# Antibody Fv design against Tim50

The target was mitochondrial import inner membrane translocase subunit Tim50 (timm50) from Dictyostelium discoideum.

Target sequence: PGGKKYTLVIDIDALTEITKTSKYPTLYKRAGLDFFLDHLRKDYEIYLYFNGNIPQNKYEQLQFKIDTNGKYFTGLLYPETGIKERNQFSKKIEMLDRDPSKVIFIDAASPYDHPNVINIGKFKSNSKDKLLIELLPVLESF

Starting heavy chain (HC) and light chain (LC), each numbered sequentially: VH: EVQLVESGGGLVQPGGSLRLSCAASGFTFSSYSMNWVRQAPGKGLEWVSYISSSSSYIYYADSVKGRFTISRDNAKNSLSLQMNSLRDEDTAVYYCARETVEYDSWGMDVWGQGTTVTVSS VL: DIQMTQSPSSVSASVGDRVTITCRASQGISSWLAWYQQKPGKAPKFLIYAASSLQSGVPSRFSGSGSGTDFTLTISSLQPEDFATYYCQQANSFPYTFGGGTKVEIK

All structures and binding outcomes here are predictions, with no experimental measurements behind them.

## 1. HC V101Y/W106Y

Two CDR-H3 residues, HC V101 and W106, became tyrosine. Their original contacts were unknown because the starting design could not be placed reliably on the target. The substitutions presumably left binding just as poor as at the start. The placement remained uncertain, and the mutant was dropped.

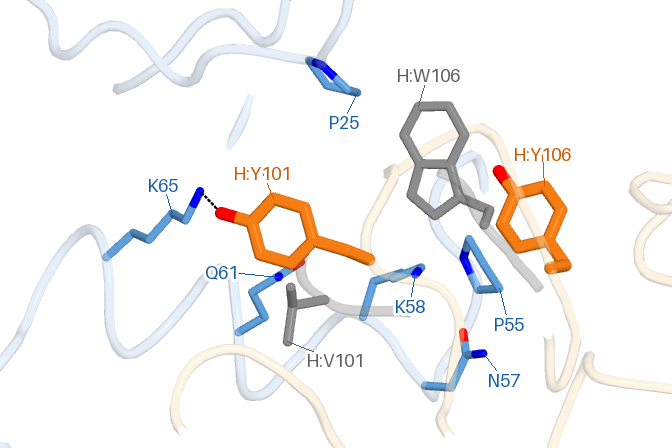
HC V101Y/W106Y near target P25, N57, K58 and Q61, with old side chains in gray, new ones in orange and target residues in blue. The close-ups each come from a single predicted structure, whose polar contacts are dashed; a bond that most other predictions lack is treated as absent in the text.

## 2. HC S55G/W106Y, LC A50D

HC W106Y was combined with a glycine at HC 55 in CDR-H2 and an aspartate at LC 50 in CDR-L2. Predicted binding resembled that of the starting design. No convincing binding mode emerged from the added flexibility and negative charge, and nothing was kept.

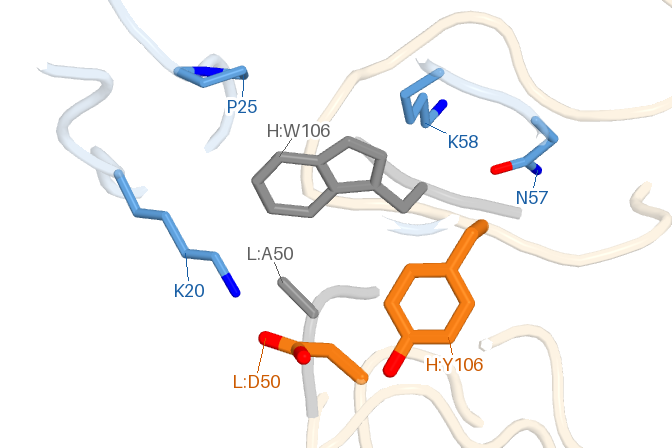
HC W106Y and LC A50D with target K20, P25, N57 and K58.

## 3. HC S55G/Y103F/W106Y

Here HC S55G/W106Y came with Y103F, which removed a hydroxyl from CDR-H3. Against the target, this form was predicted to perform as poorly as the start. It also lacked a dependable orientation and was set aside.

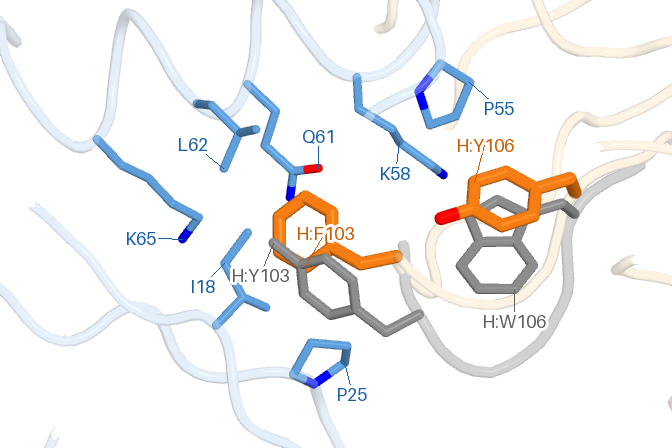
HC Y103F/W106Y near target I18, P25, K58 and L62, with the old binder overlaid on the new pose.

## 4. HC S33N/S55G/W106Y

The HC S55G/W106Y pair was joined by a serine-to-asparagine change at HC 33 in CDR-H1. Following these substitutions, computed binding was unaltered and the pose still unsettled. Despite the tie, this mutant was carried forward as the best design so far.

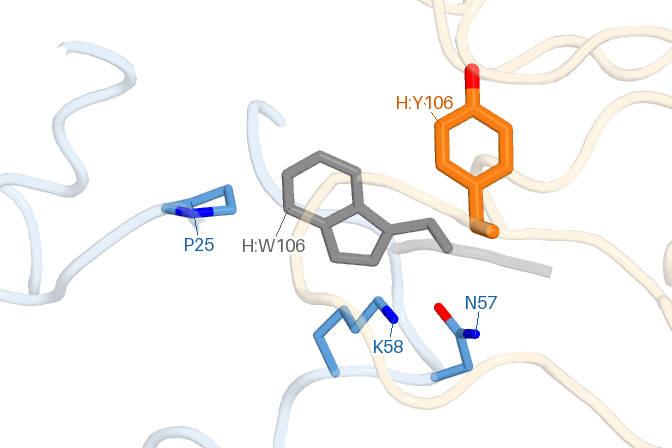
HC W106Y with target P25, N57 and K58.

## 5. HC Y103E

An acidic side chain replaced the ring of HC Y103, which had no established contacts. This presumably left the binder on par with the best design so far. Glutamate defined the interface no better than tyrosine had, and it was not kept.

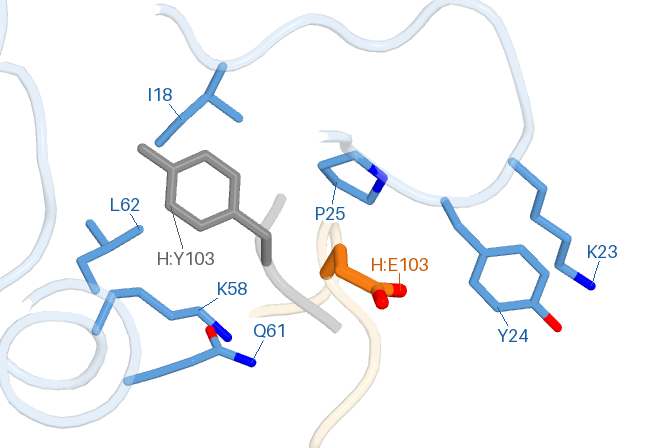
HC Y103E with target I18, K23, P25, K58 and L62.

## 6. HC N33S, LC S30Y

HC N33 returned to serine, while LC S30 in CDR-L1 became tyrosine. Modelled binding was as poor as that of the best design so far. With no trustworthy contacts to interpret, the mutant revealed little about either position, and both changes were dropped.

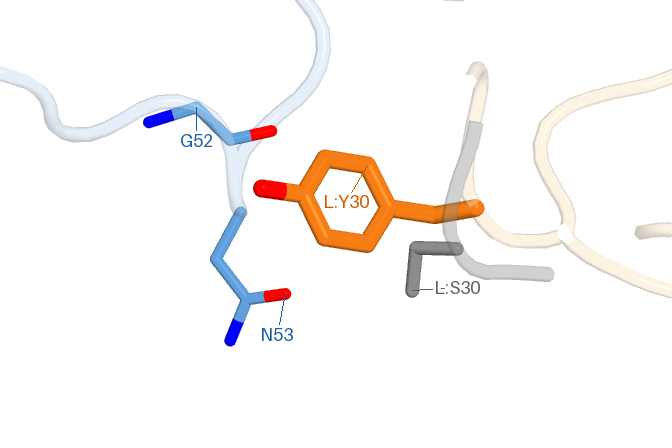
LC S30Y with target G52 and N53.

## 7. HC Y103W, LC S93R

HC Y103 grew to tryptophan and LC S93 in CDR-L3 to arginine. Neither old residue had known partners. This form was predicted to perform far better than the best design so far and replaced it.

The antibody now had a defined pose. HC W103 lay against target I18, P25, K58 and L62. LC R93 rested on target Q56 and hydrogen-bonded to the target's I54 backbone and Y59. The broad indole probably covered its largely nonpolar patch better than tyrosine, phenylalanine or glutamate could, while arginine reached acceptors too distant for serine. Either substitution, or both, may have driven the gain.

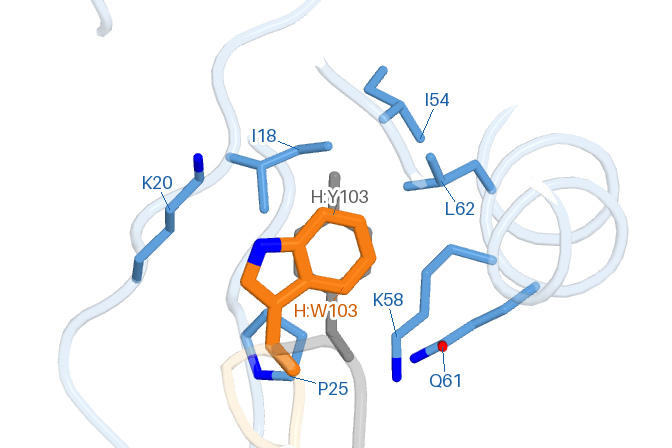
HC Y103W with target I18, P25, K58 and L62.

## 8. HC N33S/S54R, LC R93S

HC N33 and LC R93 reverted to serine, and HC S54 in CDR-H2 became arginine. HC N33 had grazed target N57 and E60, HC S54 had hydrogen-bonded to E60, and LC R93 had engaged target I54, Q56 and Y59.

Following the substitutions, predicted binding was greatly reduced, and they were rejected. The defined pose disappeared, so HC W103 was not sufficient in this setting. Losing the LC arginine's hydrogen bonds was one plausible cause, and crowding at HC 54 another.

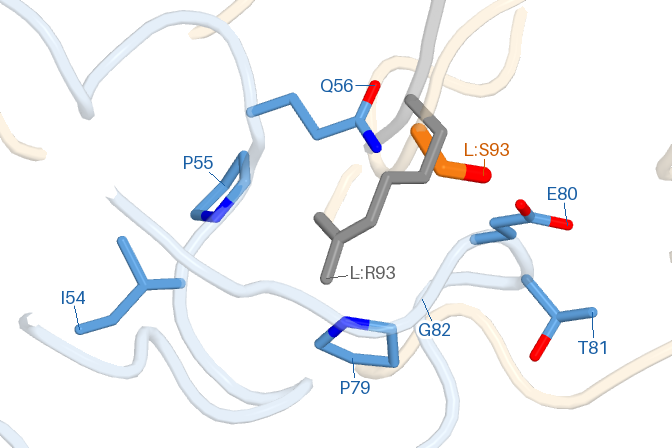
LC R93S with target I54, P55, Q56 and T81.

## 9. HC N33S/E102D/W103Y

HC N33S was paired with a shorter acid at HC 102 and a return to tyrosine at HC 103. HC E102 had touched target K23 and bonded through its own backbone to K58, while HC W103 had covered the patch around target I18 and L62.

These changes presumably made the binder far inferior to the best design so far, and none was kept. The pose became unreliable even with LC R93 present. Loss of the indole was a likely cause, although it was not tested alone.

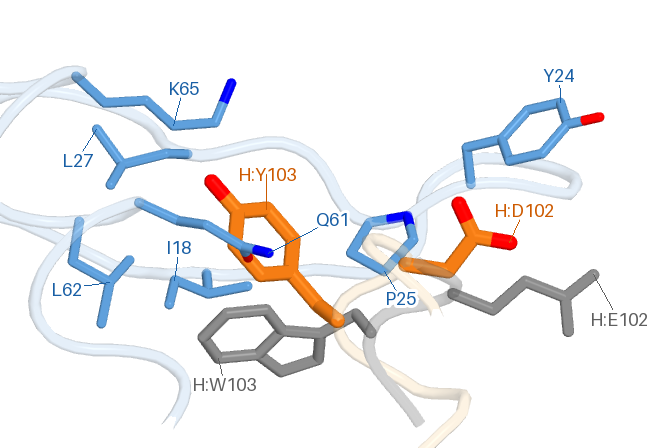
HC E102D/W103Y with target I18, Y24, P25 and L62.

## 10. HC S54N/Y59Q/E102Y

Amides replaced HC S54 and Y59, the CDR-H2 hydrogen-bond partners of target E60 and Q56, respectively. Tyrosine replaced HC E102 beside target K23 and K58. Predicted binding trailed that of the best design so far, which stayed in place.

The antibody adopted a different pose. HC Y102 lay against target P25 and K58 and bonded to the K58 backbone, but neither amide made a lasting contact. The new ring apparently did not make up for the lost CDR-H2 bonds.

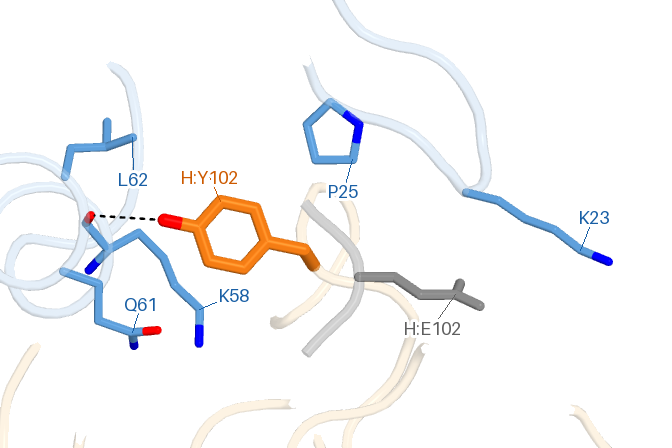
HC E102Y with target K23, P25 and K58.

## 11. HC V101I/E102D, LC S30Y

HC V101, which had only brushed target K58, became isoleucine, and HC E102, beside target K23, became aspartate. LC S30, which had no consistent partner, became tyrosine. This form performed slightly better in the prediction and became the best design so far.

HC D102 formed a salt bridge with target K23 and kept the backbone bond to K58, while HC I101 remained marginal. LC Y30 covered target G52 and N53 and hydrogen-bonded to the G52 backbone. These additions probably just outweighed the loss of the bond between LC R93 and target Y59.

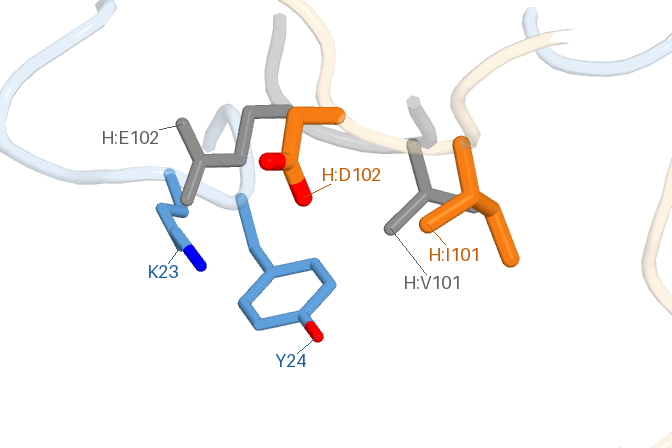
HC V101I/E102D with target K23 and Y24.

## 12. HC S53W/I58T/I101V

In CDR-H2, tryptophan replaced HC S53, which had skimmed target E60, and threonine replaced HC I58, which had no stable contact. HC I101, at the edge of target K58, reverted to valine. Following these changes, computed binding was slightly enhanced, and all were carried forward.

HC W53 spread over E60 and F64 on the target helix, a plausible source of the gain since HC T58 and V101 added no contacts. Elsewhere, LC Q27 met target T81, and LC R93 regained its bond to target Y59.

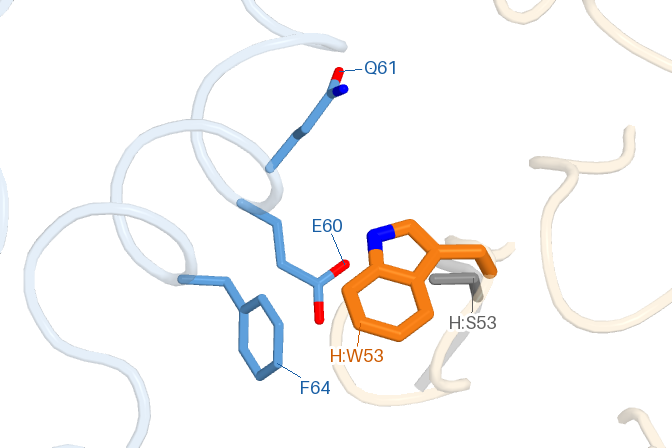
HC S53W with target E60, Q61 and F64.

## 13. HC Y59N, LC Y30Q/F94L

Three aromatic residues were replaced. HC Y59 had lightly touched target Q56, LC Y30 had covered target G52 and N53, and LC F94 in CDR-L3 had rested on target Q56 and N57. The substitutions presumably made the binder inferior to the best design so far, and they were discarded.

HC N59 lost contact, and LC Q30 made only a hydrogen bond to the target G52 backbone. LC L94 kept its contacts with target Q56 but lost N57. HC Y50 and Y106 also lost packing. Reduced aromatic coverage seemed to cost more than new contacts from HC N33, W103 and D104 returned.

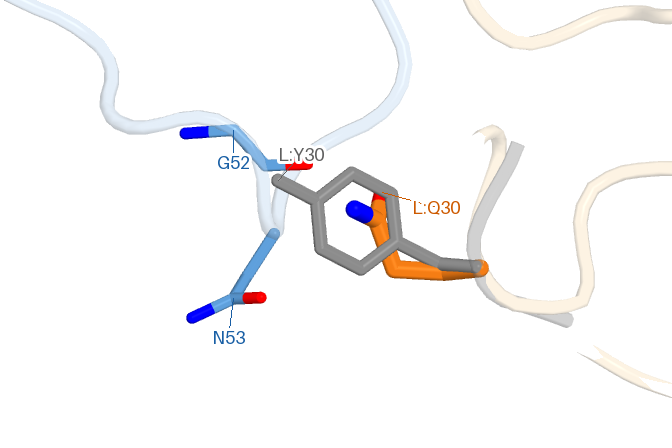
LC Y30Q with target G52 and N53.

## 14. HC W53Y, LC A91Y

Tyrosine replaced both HC W53, which had lain on target E60 and F64, and LC A91 in CDR-L3, which had scarcely reached target P55 and N57. Predicted binding surpassed that of the best design so far, and the mutant took its place.

LC Y91 packed against target P55, while HC Y53 kept E60 but gave up F64. HC D104 gained a salt bridge to target K20. HC E99 lost its bond to target N57, and HC Y106 its packing against P55 and K58. Aromatic rings pair well with proline, so LC Y91 may have helped, as may the salt bridge.

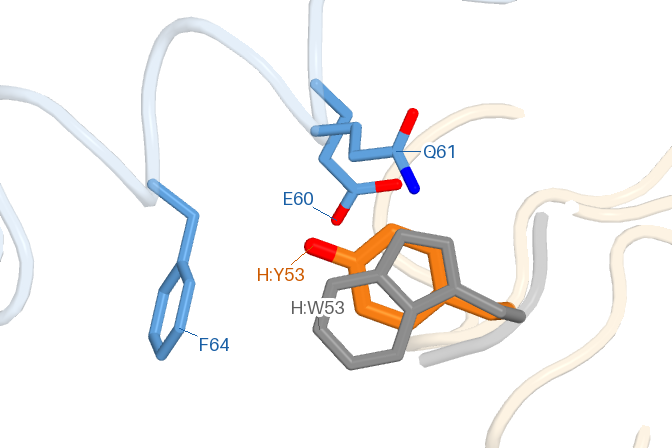
HC W53Y with target E60, Q61 and F64.

## 15. HC Y53W, LC L54R/Y91A

HC Y53 and LC Y91, the partners of target E60 and P55, were reverted. LC L54, a CDR-L2 residue with no regular target contact, became arginine. This form was predicted to perform slightly worse than the best design so far and was not retained.

HC W53 recovered target F64 and hydrogen-bonded to E60, and HC E99, W103 and Y106 gained contacts. However, LC A91 hardly reached target P55, and LC R54 found no partner. The result was consistent with a useful ring at LC 91, without isolating its effect.

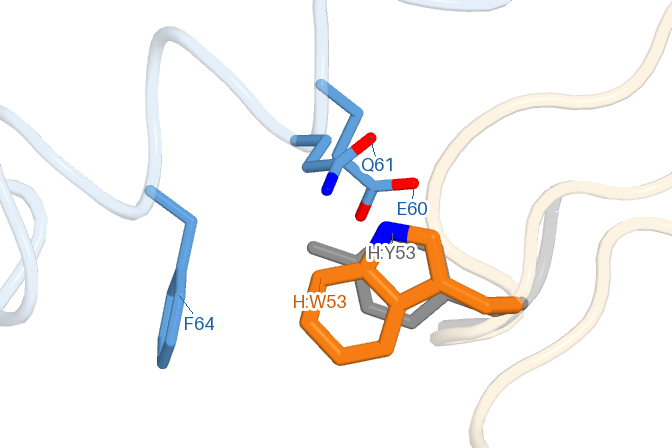
HC Y53W with target E60, Q61 and F64.

## 16. HC N33H/Y50W/Y106F

These substitutions surrounded target N57, which HC N33 and Y50 had grazed and HC Y106 had packed against. Afterward, predicted binding was essentially unaltered, and the best design so far stood.

HC H33 bonded to the target N57 backbone and HC W50 pressed against that residue, while HC F106 made only faint contact. Further contacts appeared at target N57, Q61 and T81, but LC Y91 lost P55. The gains and losses may have cancelled.

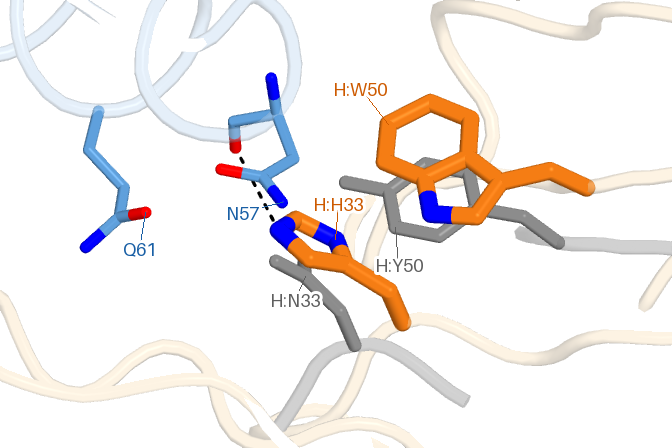
HC N33H/Y50W with target N57 and Q61.

## 17. HC Y57Q, LC W32I

Glutamine replaced HC Y57 in CDR-H2, which had contacted target E60 and L76 and hydrogen-bonded to Q63. Isoleucine replaced LC W32 in CDR-L1, which had covered target N53 and P55. The mutant was presumably on par with the best design so far and was not adopted.

LC I32 kept both partners, suggesting that an aliphatic group could serve there. HC Q57 only brushed target E60, while HC S56 gained a bond to it. CDR-H3 contacts were reshuffled, and LC Y91 lost target P55. The contacts did not clearly explain why so many losses were tolerated.

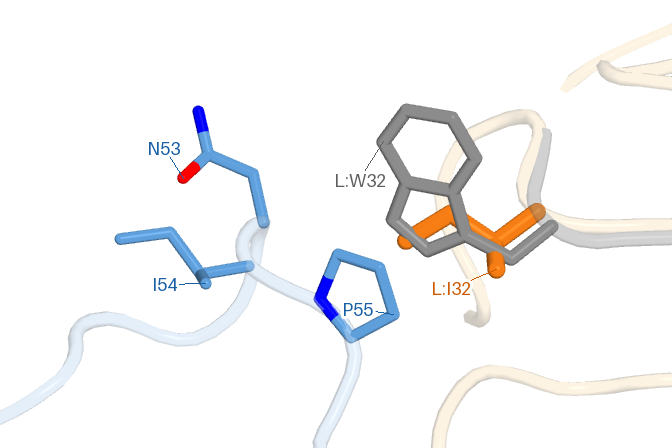
LC W32I with target N53, I54 and P55.

## 18. HC Y106F

A single substitution removed the hydroxyl from HC Y106, which had rested on target N57. Modelled binding resembled that of the best design so far, and tyrosine was kept.

HC F106 contacted target P55, N57 and K58, and HC W103 and LC R93 picked up contacts. The HC D104 salt bridge and LC Y91 packing were lost. On balance, the hydroxyl appeared dispensable.

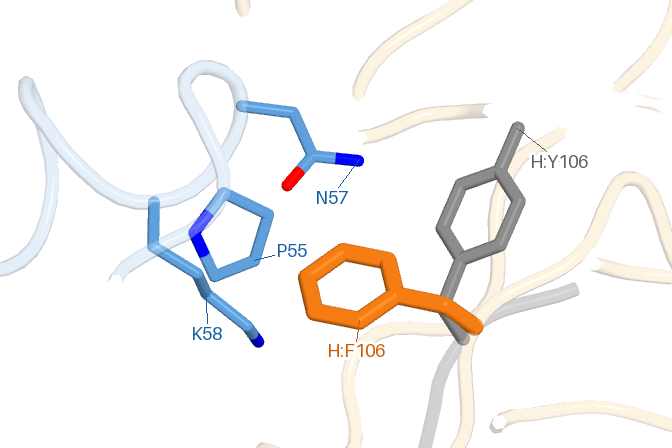
HC Y106F with target P55, N57 and K58.

## Final design

Mutant 14 was the best overall, carrying HC S33N/S53Y/S55G/I58T/E102D/Y103W/W106Y and LC S30Y/A91Y/S93R. It was predicted to bind far better than the start, with moderate confidence in the modelled interface.

Final sequences: VH: EVQLVESGGGLVQPGGSLRLSCAASGFTFSSYNMNWVRQAPGKGLEWVSYISYSGSYTYYADSVKGRFTISRDNAKNSLSLQMNSLRDEDTAVYYCARETVDWDSYGMDVWGQGTTVTVSS VL: DIQMTQSPSSVSASVGDRVTITCRASQGIYSWLAWYQQKPGKAPKFLIYAASSLQSGVPSRFSGSGSGTDFTLTISSLQPEDFATYYCQQYNRFPYTFGGGTKVEIK

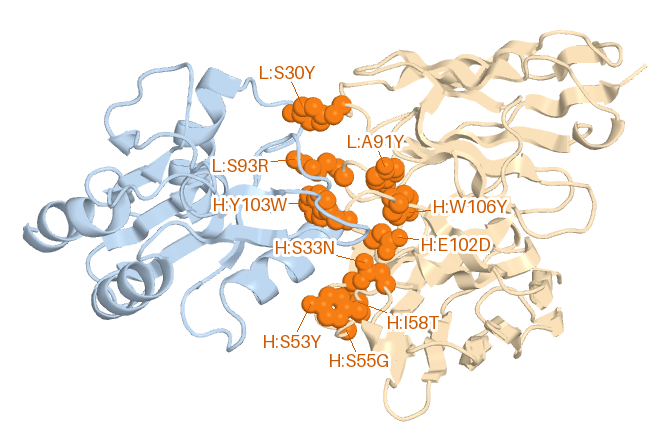
The final complex, with the target in pale blue, the binder in pale orange and side chains that differ from the start as orange spheres.

## What the predictions favor

The predictions favored tryptophan at HC 103, against target I18, P25, K58 and L62, together with arginine at LC 93, reaching target I54, Q56 and Y59. This pair brought the largest gain. Both mutants that reverted one of them lost the pose, although both also carried HC N33S and another change.

Around that core, the preferred design placed aromatic rings at LC 30, 91 and 94 along target G52 to N57, where the backbones of LC N92 and F94 bonded to Q56 and LC Y96 to N57. Target E60 was met by small hydrogen-bond donors at HC 52 and 54 and a ring at HC 53, and target Q56 by HC Y59. Aspartates at HC 102 and 104 suited the nearby target lysines, though their salt bridges came and went.

HC 106 accepted phenylalanine, and HC Y57Q with LC W32I was tolerated, while extra contacts around target N57 brought no net predicted benefit. The results argued against shrinking the core pair, replacing HC S54 with larger residues, or stripping the rings from HC 59, LC 30 and LC 94 together, with each warning resting on combined substitutions.